# Substitutions in a nanobody against a DUF6922 protein

The target was a DUF6922 domain-containing protein from the Microgenomates group.

Target sequence: MRSSQNKIPPFLQGVLWSTKIENLDPRDDKIYIINQVLSYGSLSMIKWLFQTYPKETICDVFLHHPIKDYFPSRFNLVKNYLLKLENRNLDPKSYVKNIPRNFR

Starting nanobody, numbered sequentially along the chain: QVQLQESGGGLVQAGGSLRLSCAASGHTSSINPTGWFRQAPGKEREFVGAINLRDGSTSYADSVKDRFTISRDNAKNTVYLEMNNLKPEDTAVYYCAAQRFRRSRPVRYNPTTYWGQGTQVTVSS

Co-folded model of the target and the binder:
């Protein structure tokens, strides 16, 4: 495992809103960090994620520790374009959250 | 199970103020923190701010810092978002969210996040 810095950049605080950034450890809290960034993160935050964790680690969290918090378009982006899981049958009900008051 | 209900949205002129409420019901004793988010049409959901329900500490997005204040009324299980000096850019549906963590030693894992249904805020120029 190759890692540079153990610190989480401050620009992630809004996505990692459950606690102060200083209280997070990239290794111990990887499931929380990966899931929050995949479901809510900006493109720059997603870039940071793939620079920080191996793609295999990100994929393992996505598959085996899902959160039900995605918009349908974000779920599609992550599954099919970022993680290249086109051939995998995933139940959207484990990932996609209906936001009250549909805006589409 | 926790239910969140936002209220207090509406139409306001630029420069005006509104106070939003987020009332929690159900199994509220283990939730912490509570946050506010907003979503404008065609945009992604944006963090506005959060409050730690145990110690009252707050955090805010830079775009709303010094204009918005989050507070809590423990007796009512309610969190407030006081919005001042509103701008047309603040127009959005505002959502509250609350989290419950399960802890196993030593590893932290996914929180459960509960979302409200949202309340519309429209700021006219």
């Amino acid at each position: 495992m190759r890692s540079s810095q153990n610190k989480i950049p401050p620009f992630l605080q809004g996505v990692l809103w459950s606690t102060k950034i200083e209280n997070l450890d990239p290794r111990d809290d990887k499931i929380y960090i990966i899931n929050q960034v995949l479901s809510y993160g900006s493109l720059s935050m997603i870039k940071w994620l793939f620079q920080t964790y191996p793609k295999e680690t990100i994929c393992d969290v996505f598959l085996h520790h899902p959160i039900k918090d995605y918009f349908p378009s974000r779920f599609n982006l992550v599954k099919n374009y970022l993680l290249k899981l086109e051939n995998r049958n995933l139940d959207p009900k484990s990932y996609v959250k209906n936001i009250p008051r549909n805006f589409r | 199970q926790v239910q969140l209900q936002e209220s207090g949205g509406g139409l306001v002129q630029a420069g005006g103020s509104l106070r939003l409420s987020c009332a929690a019901s159900g199994h509220t004793s283990s939730i912490n923190p509570t946050g506010w988010f907003r979503q404008a049409p065609g945009k992604e959901r944006e963090f506005v701010g959060a409050i730690n329900l145990r110690d009252g500490s707050t955090s805010y997005a830079d775009s709303v810092k010094d204009r918005f204040t989050i507070s809590r009324d423990n007796a009512k299980n309610t969190v407030y978002l006081e919005m001042n000096n509103l701008k047309p850019e603040d127009t959005a549906v505002y959502y509250c969210a609350a989290q419950r963590f399960r802890r196993s030693r030593p590893v932290r894992y996914n929180p459960t996040t509960y979302w409200g249904q949202g309340t519309q805020v429209t700021v006219s120029s």

Binding was never measured, and every structure and outcome below is a computed prediction.

## 1. Positions 99 and 110

With glutamine 99 to arginine and asparagine 110 to aspartate, both in CDR3, predicted binding was weaker than in the starting parent sequence. Gln99 had hydrogen-bonded to target Ser18, and Asn110 to target Asn35 and the His65 backbone. Aspartate lacks the amide's hydrogen-bond donor, a possible cost, but the variant could not be placed reliably.

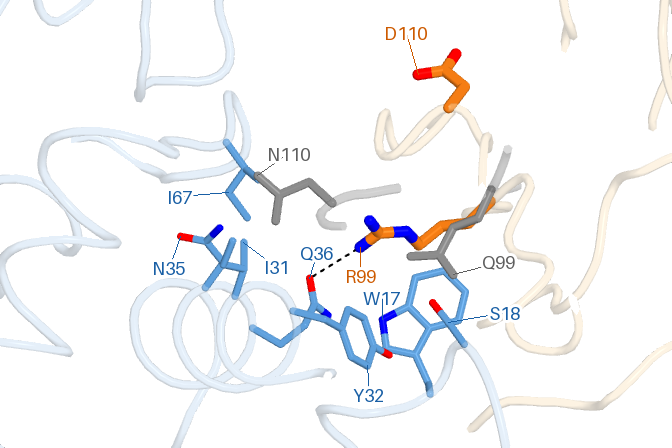
Glutamine 99 to arginine and asparagine 110 to aspartate near target Ser18 and Asn35, with old side chains gray, new ones orange and target residues blue. Dashes in these pictures mark polar contacts in a single prediction; the discussion ignores those that don't recur across predictions.

## 2. Positions 33 and 113

The variant with proline 33 to glutamate (CDR1) and threonine 113 to asparagine (CDR3) was predicted to bind much less strongly. Pro33 had rested against target Trp17 and Ser18, while Thr113 only grazed the target. A charge beside that tryptophan may be unwelcome, although no dependable complex emerged.

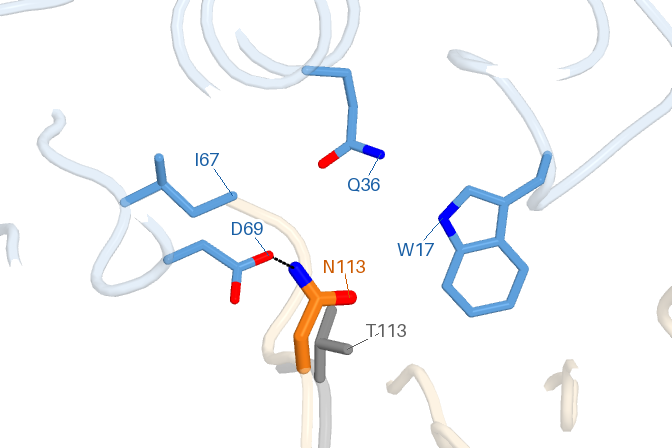
Threonine 113 to asparagine near target Trp17 and Asp69.

## 3. Positions 35 and 108

Glycine 35 to alanine (CDR1) with arginine 108 to threonine (CDR3) weakened predicted binding. The old residues had only brushed the target, at Trp17 and at Asp28 and Asp29 respectively. With the variant's placement uncertain, the contacts gave no explanation.

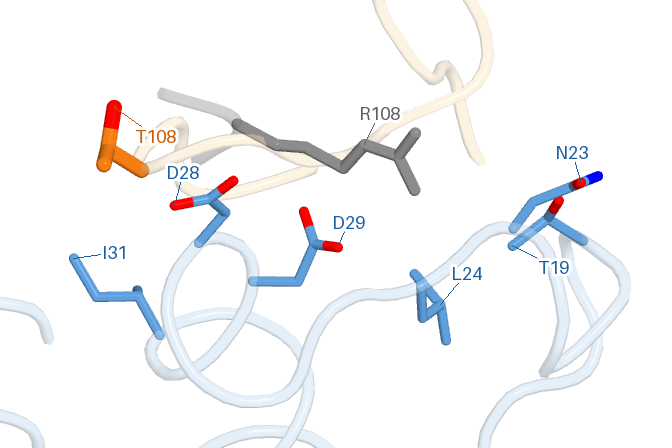
Arginine 108 to threonine near target Asp28 and Asp29.

## 4. Positions 33, 34, 35 and 113

With proline 33 to methionine, threonine 34 to serine, glycine 35 to aspartate and threonine 113 to aspartate, modelled binding was far weaker. All four positions had bordered target Trp17. Added bulk and charge may have disturbed its pocket, but no trustworthy structure showed this.

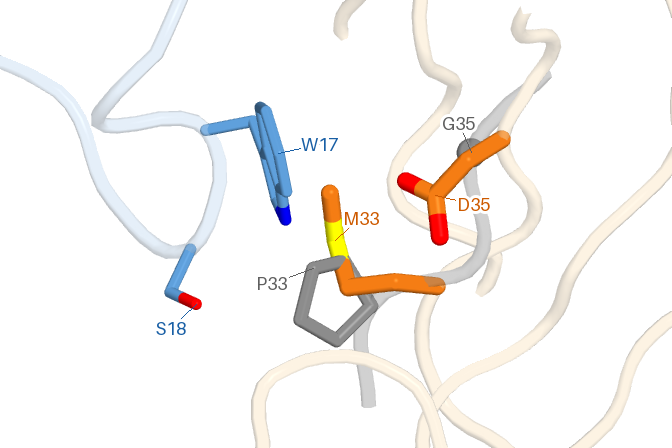
Proline 33 to methionine and glycine 35 to aspartate near target Trp17 and Ser18.

## 5. Positions 33 and 35

The variant with proline 33 to serine and glycine 35 to aspartate was expected to bind much less strongly. Its position on the target was unresolved. Asp35 again put a carboxylate where glycine had left room beside target Trp17, a plausible but unisolated cause.

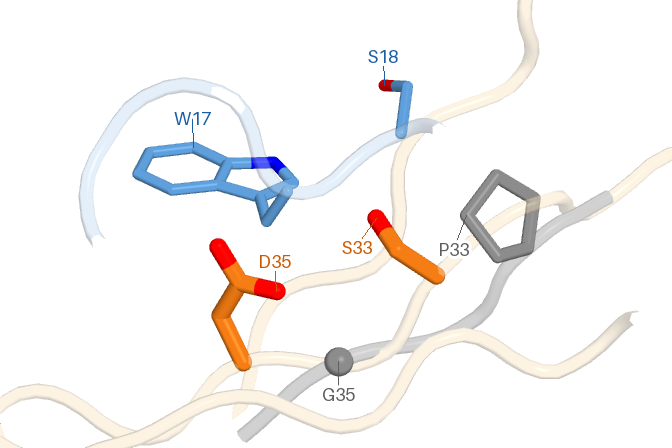
Proline 33 to serine and glycine 35 to aspartate beside target Trp17 and Ser18.

## 6. Positions 97, 101, 110 and 111

Alanine 97 to valine, phenylalanine 101 to tyrosine, asparagine 110 to valine and proline 111 to phenylalanine, all in CDR3, greatly weakened predicted binding. The old residues had touched target Trp17, Ser18, Ile67 and Tyr32, respectively. Valine cannot supply Asn110's side-chain hydrogen bonds, but without a reliable complex the cause stayed open.

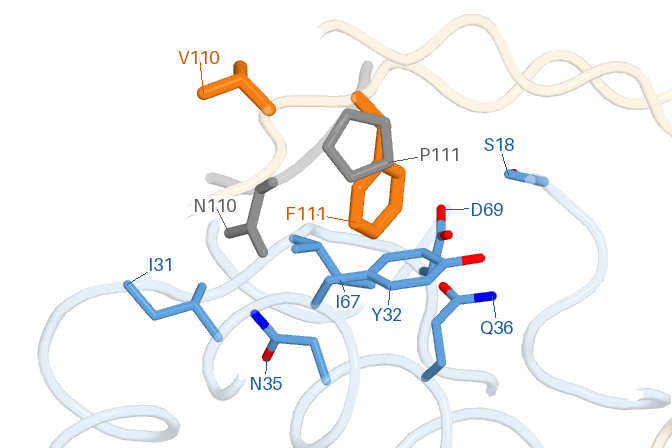
Asparagine 110 to valine and proline 111 to phenylalanine near target Tyr32, Asn35 and Ile67.

## 7. Position 111

With proline 111 to tyrosine, predicted binding was stronger, and this variant became the parent sequence. Proline had packed only against target Tyr32. Tyrosine also reached target Asn35, Gln36 and Ile67 and hydrogen-bonded to Gln36. A broad ring with a polar tip apparently suited this partly polar patch, outweighing losses such as the bond from Gln99 to target Ser18.

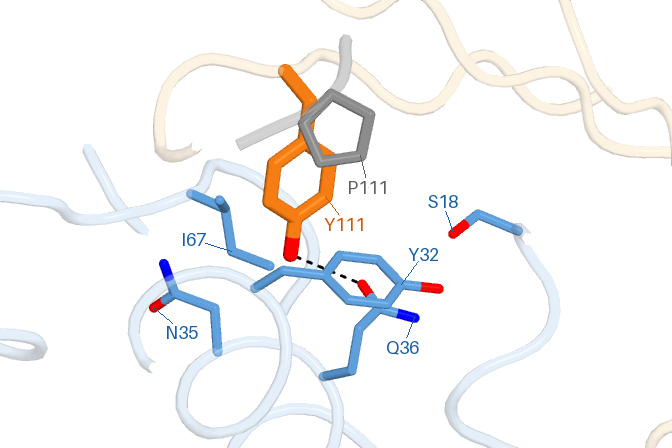
Proline 111 to tyrosine among target Tyr32, Asn35, Gln36 and Ile67.

## 8. Positions 35, 108, 109 and 111

The variant with glycine 35 to alanine, arginine 108 to isoleucine, tyrosine 109 to phenylalanine and tyrosine 111 to phenylalanine was predicted to bind far less strongly. Ile108 lost a salt bridge to target Asp28, and Phe111 lost the hydrogen bond to target Gln36. Ala35 pressed on target Trp17, while the nanobody shifted and Pro33 left that ring. Any of these could have contributed.

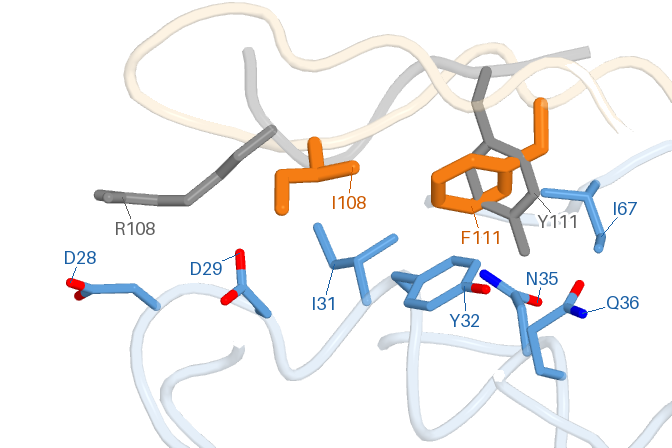
Tyrosine 111 to phenylalanine and arginine 108 to isoleucine near target Gln36 and Asp28.

## 9. Positions 34 and 105

Threonine 34 to asparagine (CDR1) with arginine 105 to tyrosine (CDR3) weakened modelled binding. Asn34 settled against target Trp17, which threonine had only skimmed, but the nanobody moved and Pro33 lost target Trp17 and Ser18. Neither residue at 105 made steady contact, and the substitutions' effects could not be separated.

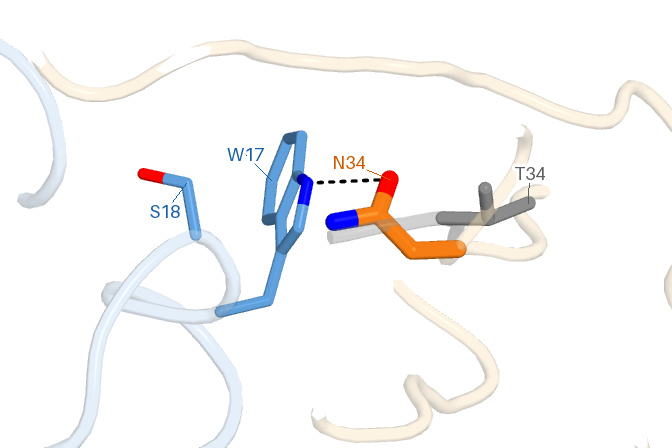
Threonine 34 to asparagine near target Trp17 and Ser18, with the old binder laid onto the new pose.

## 10. Positions 33, 34, 98 and 109

With proline 33 to alanine, threonine 34 to serine, alanine 98 to leucine (CDR3) and tyrosine 109 to tryptophan, predicted binding was weaker. Ala33 kept proline's contacts, and positions 34 and 98 remained marginal. The larger Trp109 reached target Asp29 and Tyr32, but Tyr111 let go of target Gln36, perhaps a poor exchange.

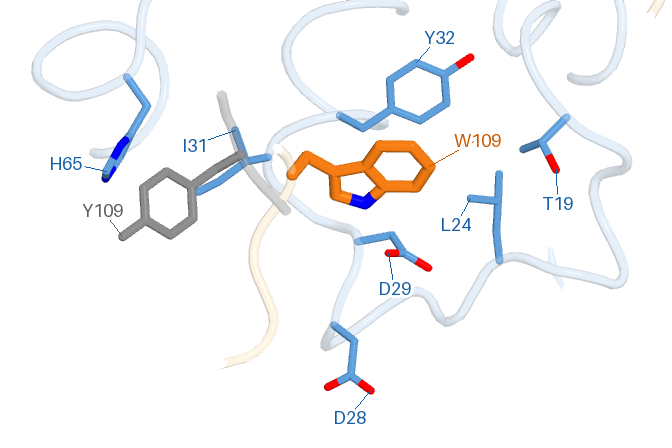
Tyrosine 109 to tryptophan near target Asp29 and Tyr32.

## 11. Positions 99 and 109

The variant with glutamine 99 to arginine and tyrosine 109 to serine was expected to bind much less strongly. Arg99 stayed on target Trp17 and added a hydrogen bond to Ser18 and a salt bridge to Asp69. However, framework Trp115 lost its bond to that aspartate, Phe101 left target Tyr32, and Ser109 had no steady contact. The new charge pair apparently did not compensate.

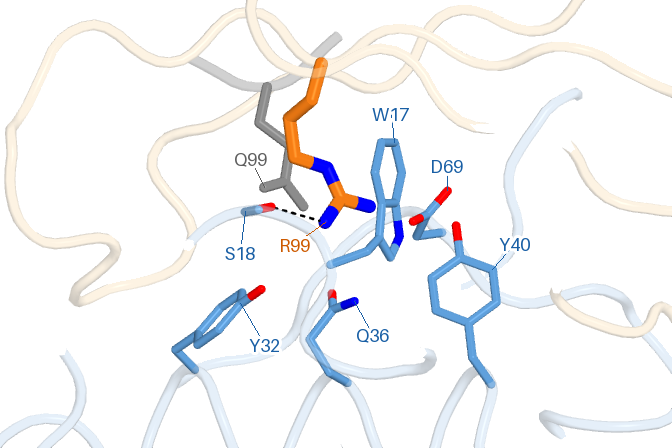
Glutamine 99 to arginine near target Trp17, Ser18 and Asp69.

## 12. Position 99

Glutamine 99 to arginine alone weakened predicted binding. Arginine kept the packing against target Trp17 and hydrogen-bonded to Ser18, but Phe101 again left target Tyr32. The longer, charged side chain may have unsettled the loop. The milder loss suggested that Ser109 had added to the previous variant's penalty.

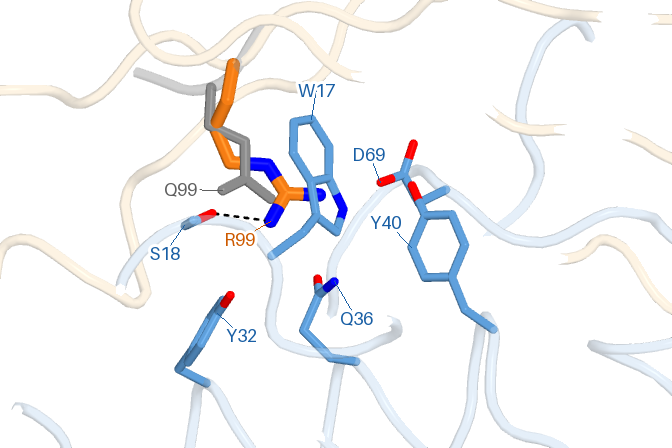
Glutamine 99 to arginine beside target Trp17, Ser18 and Tyr32.

## 13. Positions 33, 50, 97 and 98

With proline 33 to tyrosine, alanine 50 to histidine (CDR2), alanine 97 to arginine and alanine 98 to serine, computed binding was far weaker. All four positions had adjoined target Trp17. Three much larger side chains probably crowded its space, although the variant had no credible placement.

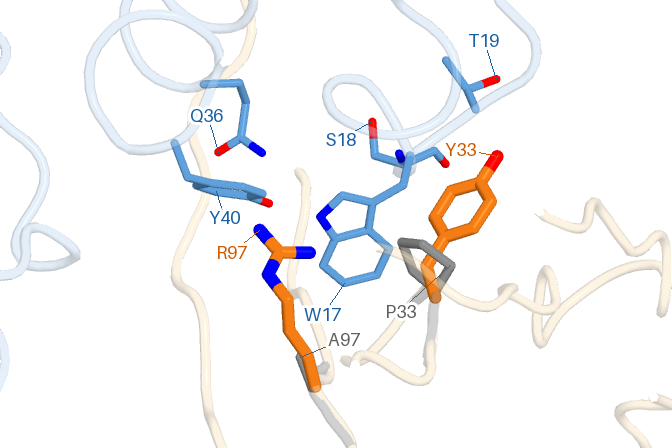
Proline 33 to tyrosine and alanine 97 to arginine near target Trp17, with the variant laid onto the earlier design's pose.

## 14. Position 101

The phenylalanine 101 to isoleucine variant was predicted to bind less strongly. Phenylalanine had packed against target Ser18 and Tyr32, whereas isoleucine merely grazed Ser18. The shorter, branched side chain probably could not span the gap as the flat ring had.

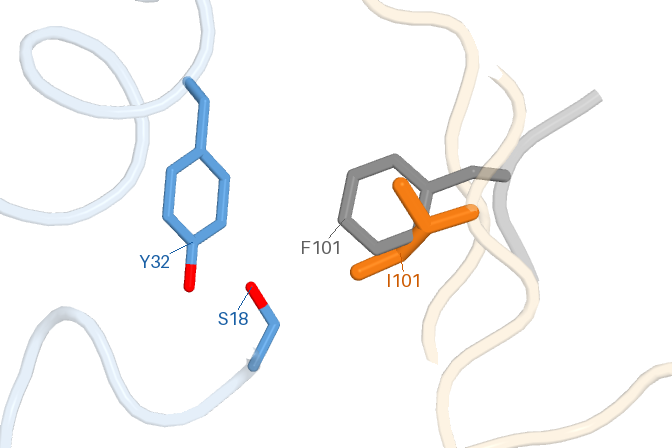
Phenylalanine 101 to isoleucine near target Ser18 and Tyr32.

## 15. Positions 34 and 111

Threonine 34 to methionine with tyrosine 111 to proline weakened modelled binding. Met34 stayed at the edge of target Trp17, and proline retained only target Tyr32. Hydrogen bonds returned at Gln99 and Asn110, but apparently did not replace the tyrosine's wider contact.

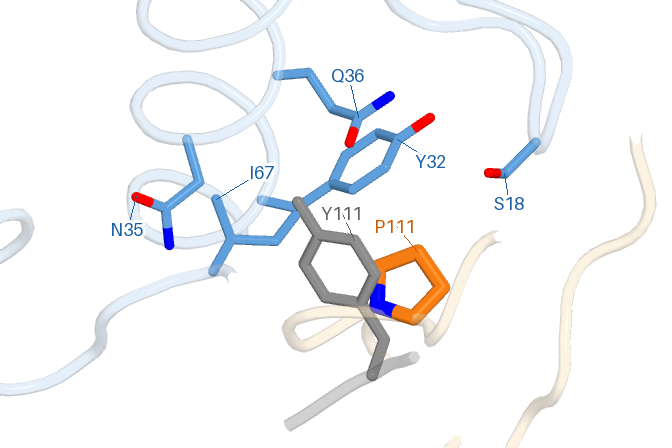
Tyrosine 111 to proline near target Tyr32, Gln36 and Ile67.

## 16. Position 111

With tyrosine 111 to phenylalanine alone, predicted binding was weaker. The ring still met target Tyr32 and Ile67 but lost Asn35 and Gln36. Only the hydroxyl had been removed, so its hydrogen bond to target Gln36 probably mattered in this parent sequence.

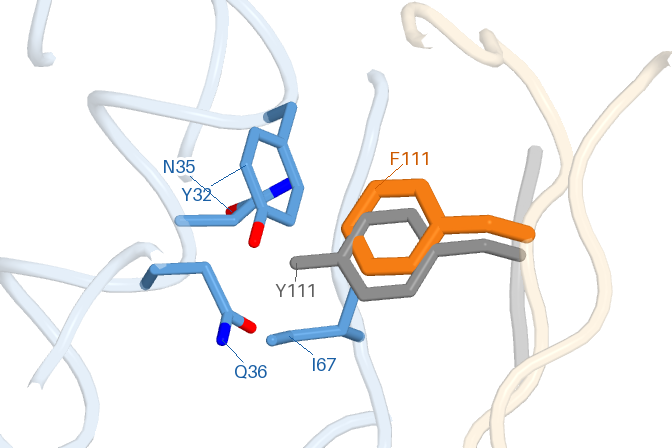
Tyrosine 111 to phenylalanine among target Tyr32, Asn35, Gln36 and Ile67.

## 17. Positions 33, 98, 102 and 108

The variant with proline 33 to alanine, alanine 98 to arginine, arginine 102 to serine (CDR3) and arginine 108 to threonine was predicted to bind more strongly, and became the parent sequence. Ala33 preserved packing against target Trp17 and Ser18, Arg98 stayed peripheral, and Ser102 made no steady contact. Thr108 gave up the salt bridge to target Asp28.

The gain may have come through CDR2, where Asn52 now hydrogen-bonded to target Thr19 and the Ser18 backbone, and Ser57 met target Lys20. No single substitution could be credited.

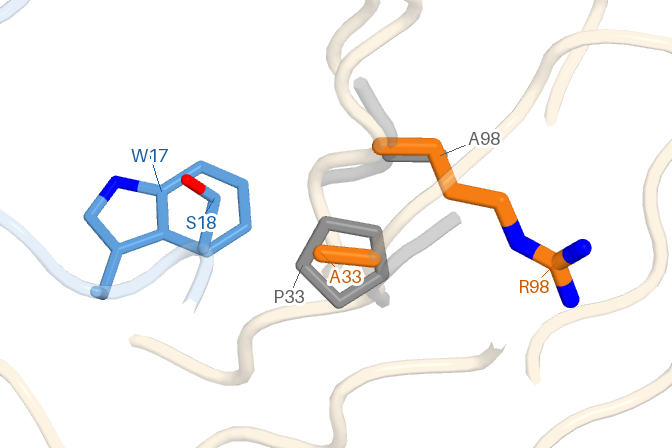
Proline 33 to alanine and alanine 98 to arginine near target Trp17 and Ser18.

## 18. Positions 34 and 104

Threonine 34 to asparagine with serine 104 to aspartate (CDR3) improved predicted binding, and both were kept. Their own contacts did not explain this: position 34 still only brushed target Trp17, and 104 held no steady contact. The nanobody shifted, bringing Phe101 onto target Thr19 and letting Thr112 hydrogen-bond to target Asp69 and the Lys68 backbone, while Asn52 released Thr19. Asn34 had fared worse alongside Tyr105, so context probably mattered.

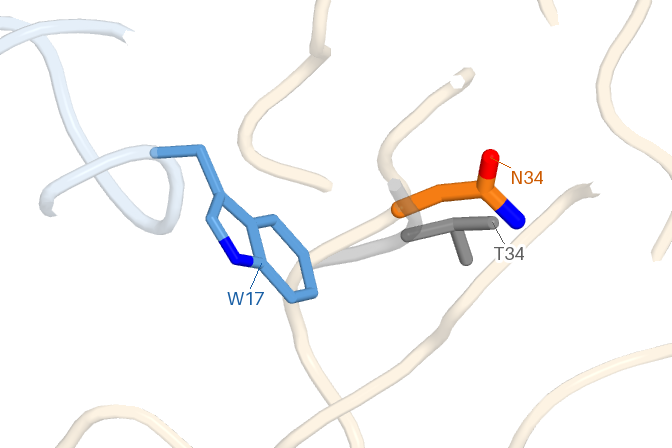
Threonine 34 to asparagine near target Trp17.

## The final design and what the target favors

This last variant was the best overall, with a confidently modelled interface and much stronger predicted binding than the start. It carried the substitutions of variants 7, 17 and 18.

Final sequence: QVQLQESGGGLVQAGGSLRLSCAASGHTSSINANGWFRQAPGKEREFVGAINLRDGSTSYADSVKDRFTISRDNAKNTVYLEMNNLKPEDTAVYYCARQRFSRDRPVTYNYTTYWGQGTQVTVSS

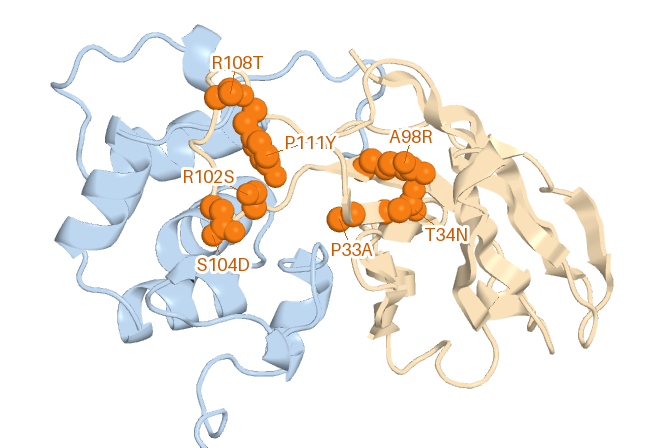
The final complex, with the target pale blue, the binder pale orange and side chains that differ from the start as orange spheres.

The predictions favored a roomy, hydrophobic pocket for target Trp17, lined by small binder residues (Ala33, Ala50, Ala97) and framework aromatics (Phe37, Phe47). Beside it they favored neutral Gln99, which bonded to target Ser18, and aromatic Phe101, which covered target Ser18, Thr19, Leu24 and Tyr32.

At binder position 111, tyrosine was preferred to proline or phenylalanine. In the final model, however, it packed against target Ile67 and paired backbones with Lys68, without the earlier bond to Gln36. Polar groups secured the rim: binder Thr112 and Thr113 bonded to target Asp69 and Lys97, Trp115 to target Tyr40, and Asn52 to the target's Ser18 backbone, while Arg103 formed a salt bridge with target Asp29.

Taken singly, arginine at binder position 99, isoleucine at 101 and removal of the hydroxyl at 111 were disfavored. Combined substitutions also argued, less directly, against bulk or charge at 33, 50 and 97, and against replacing Gly35. The predictions favored leaving space for the target's tryptophan and judging each new contact against those it displaced.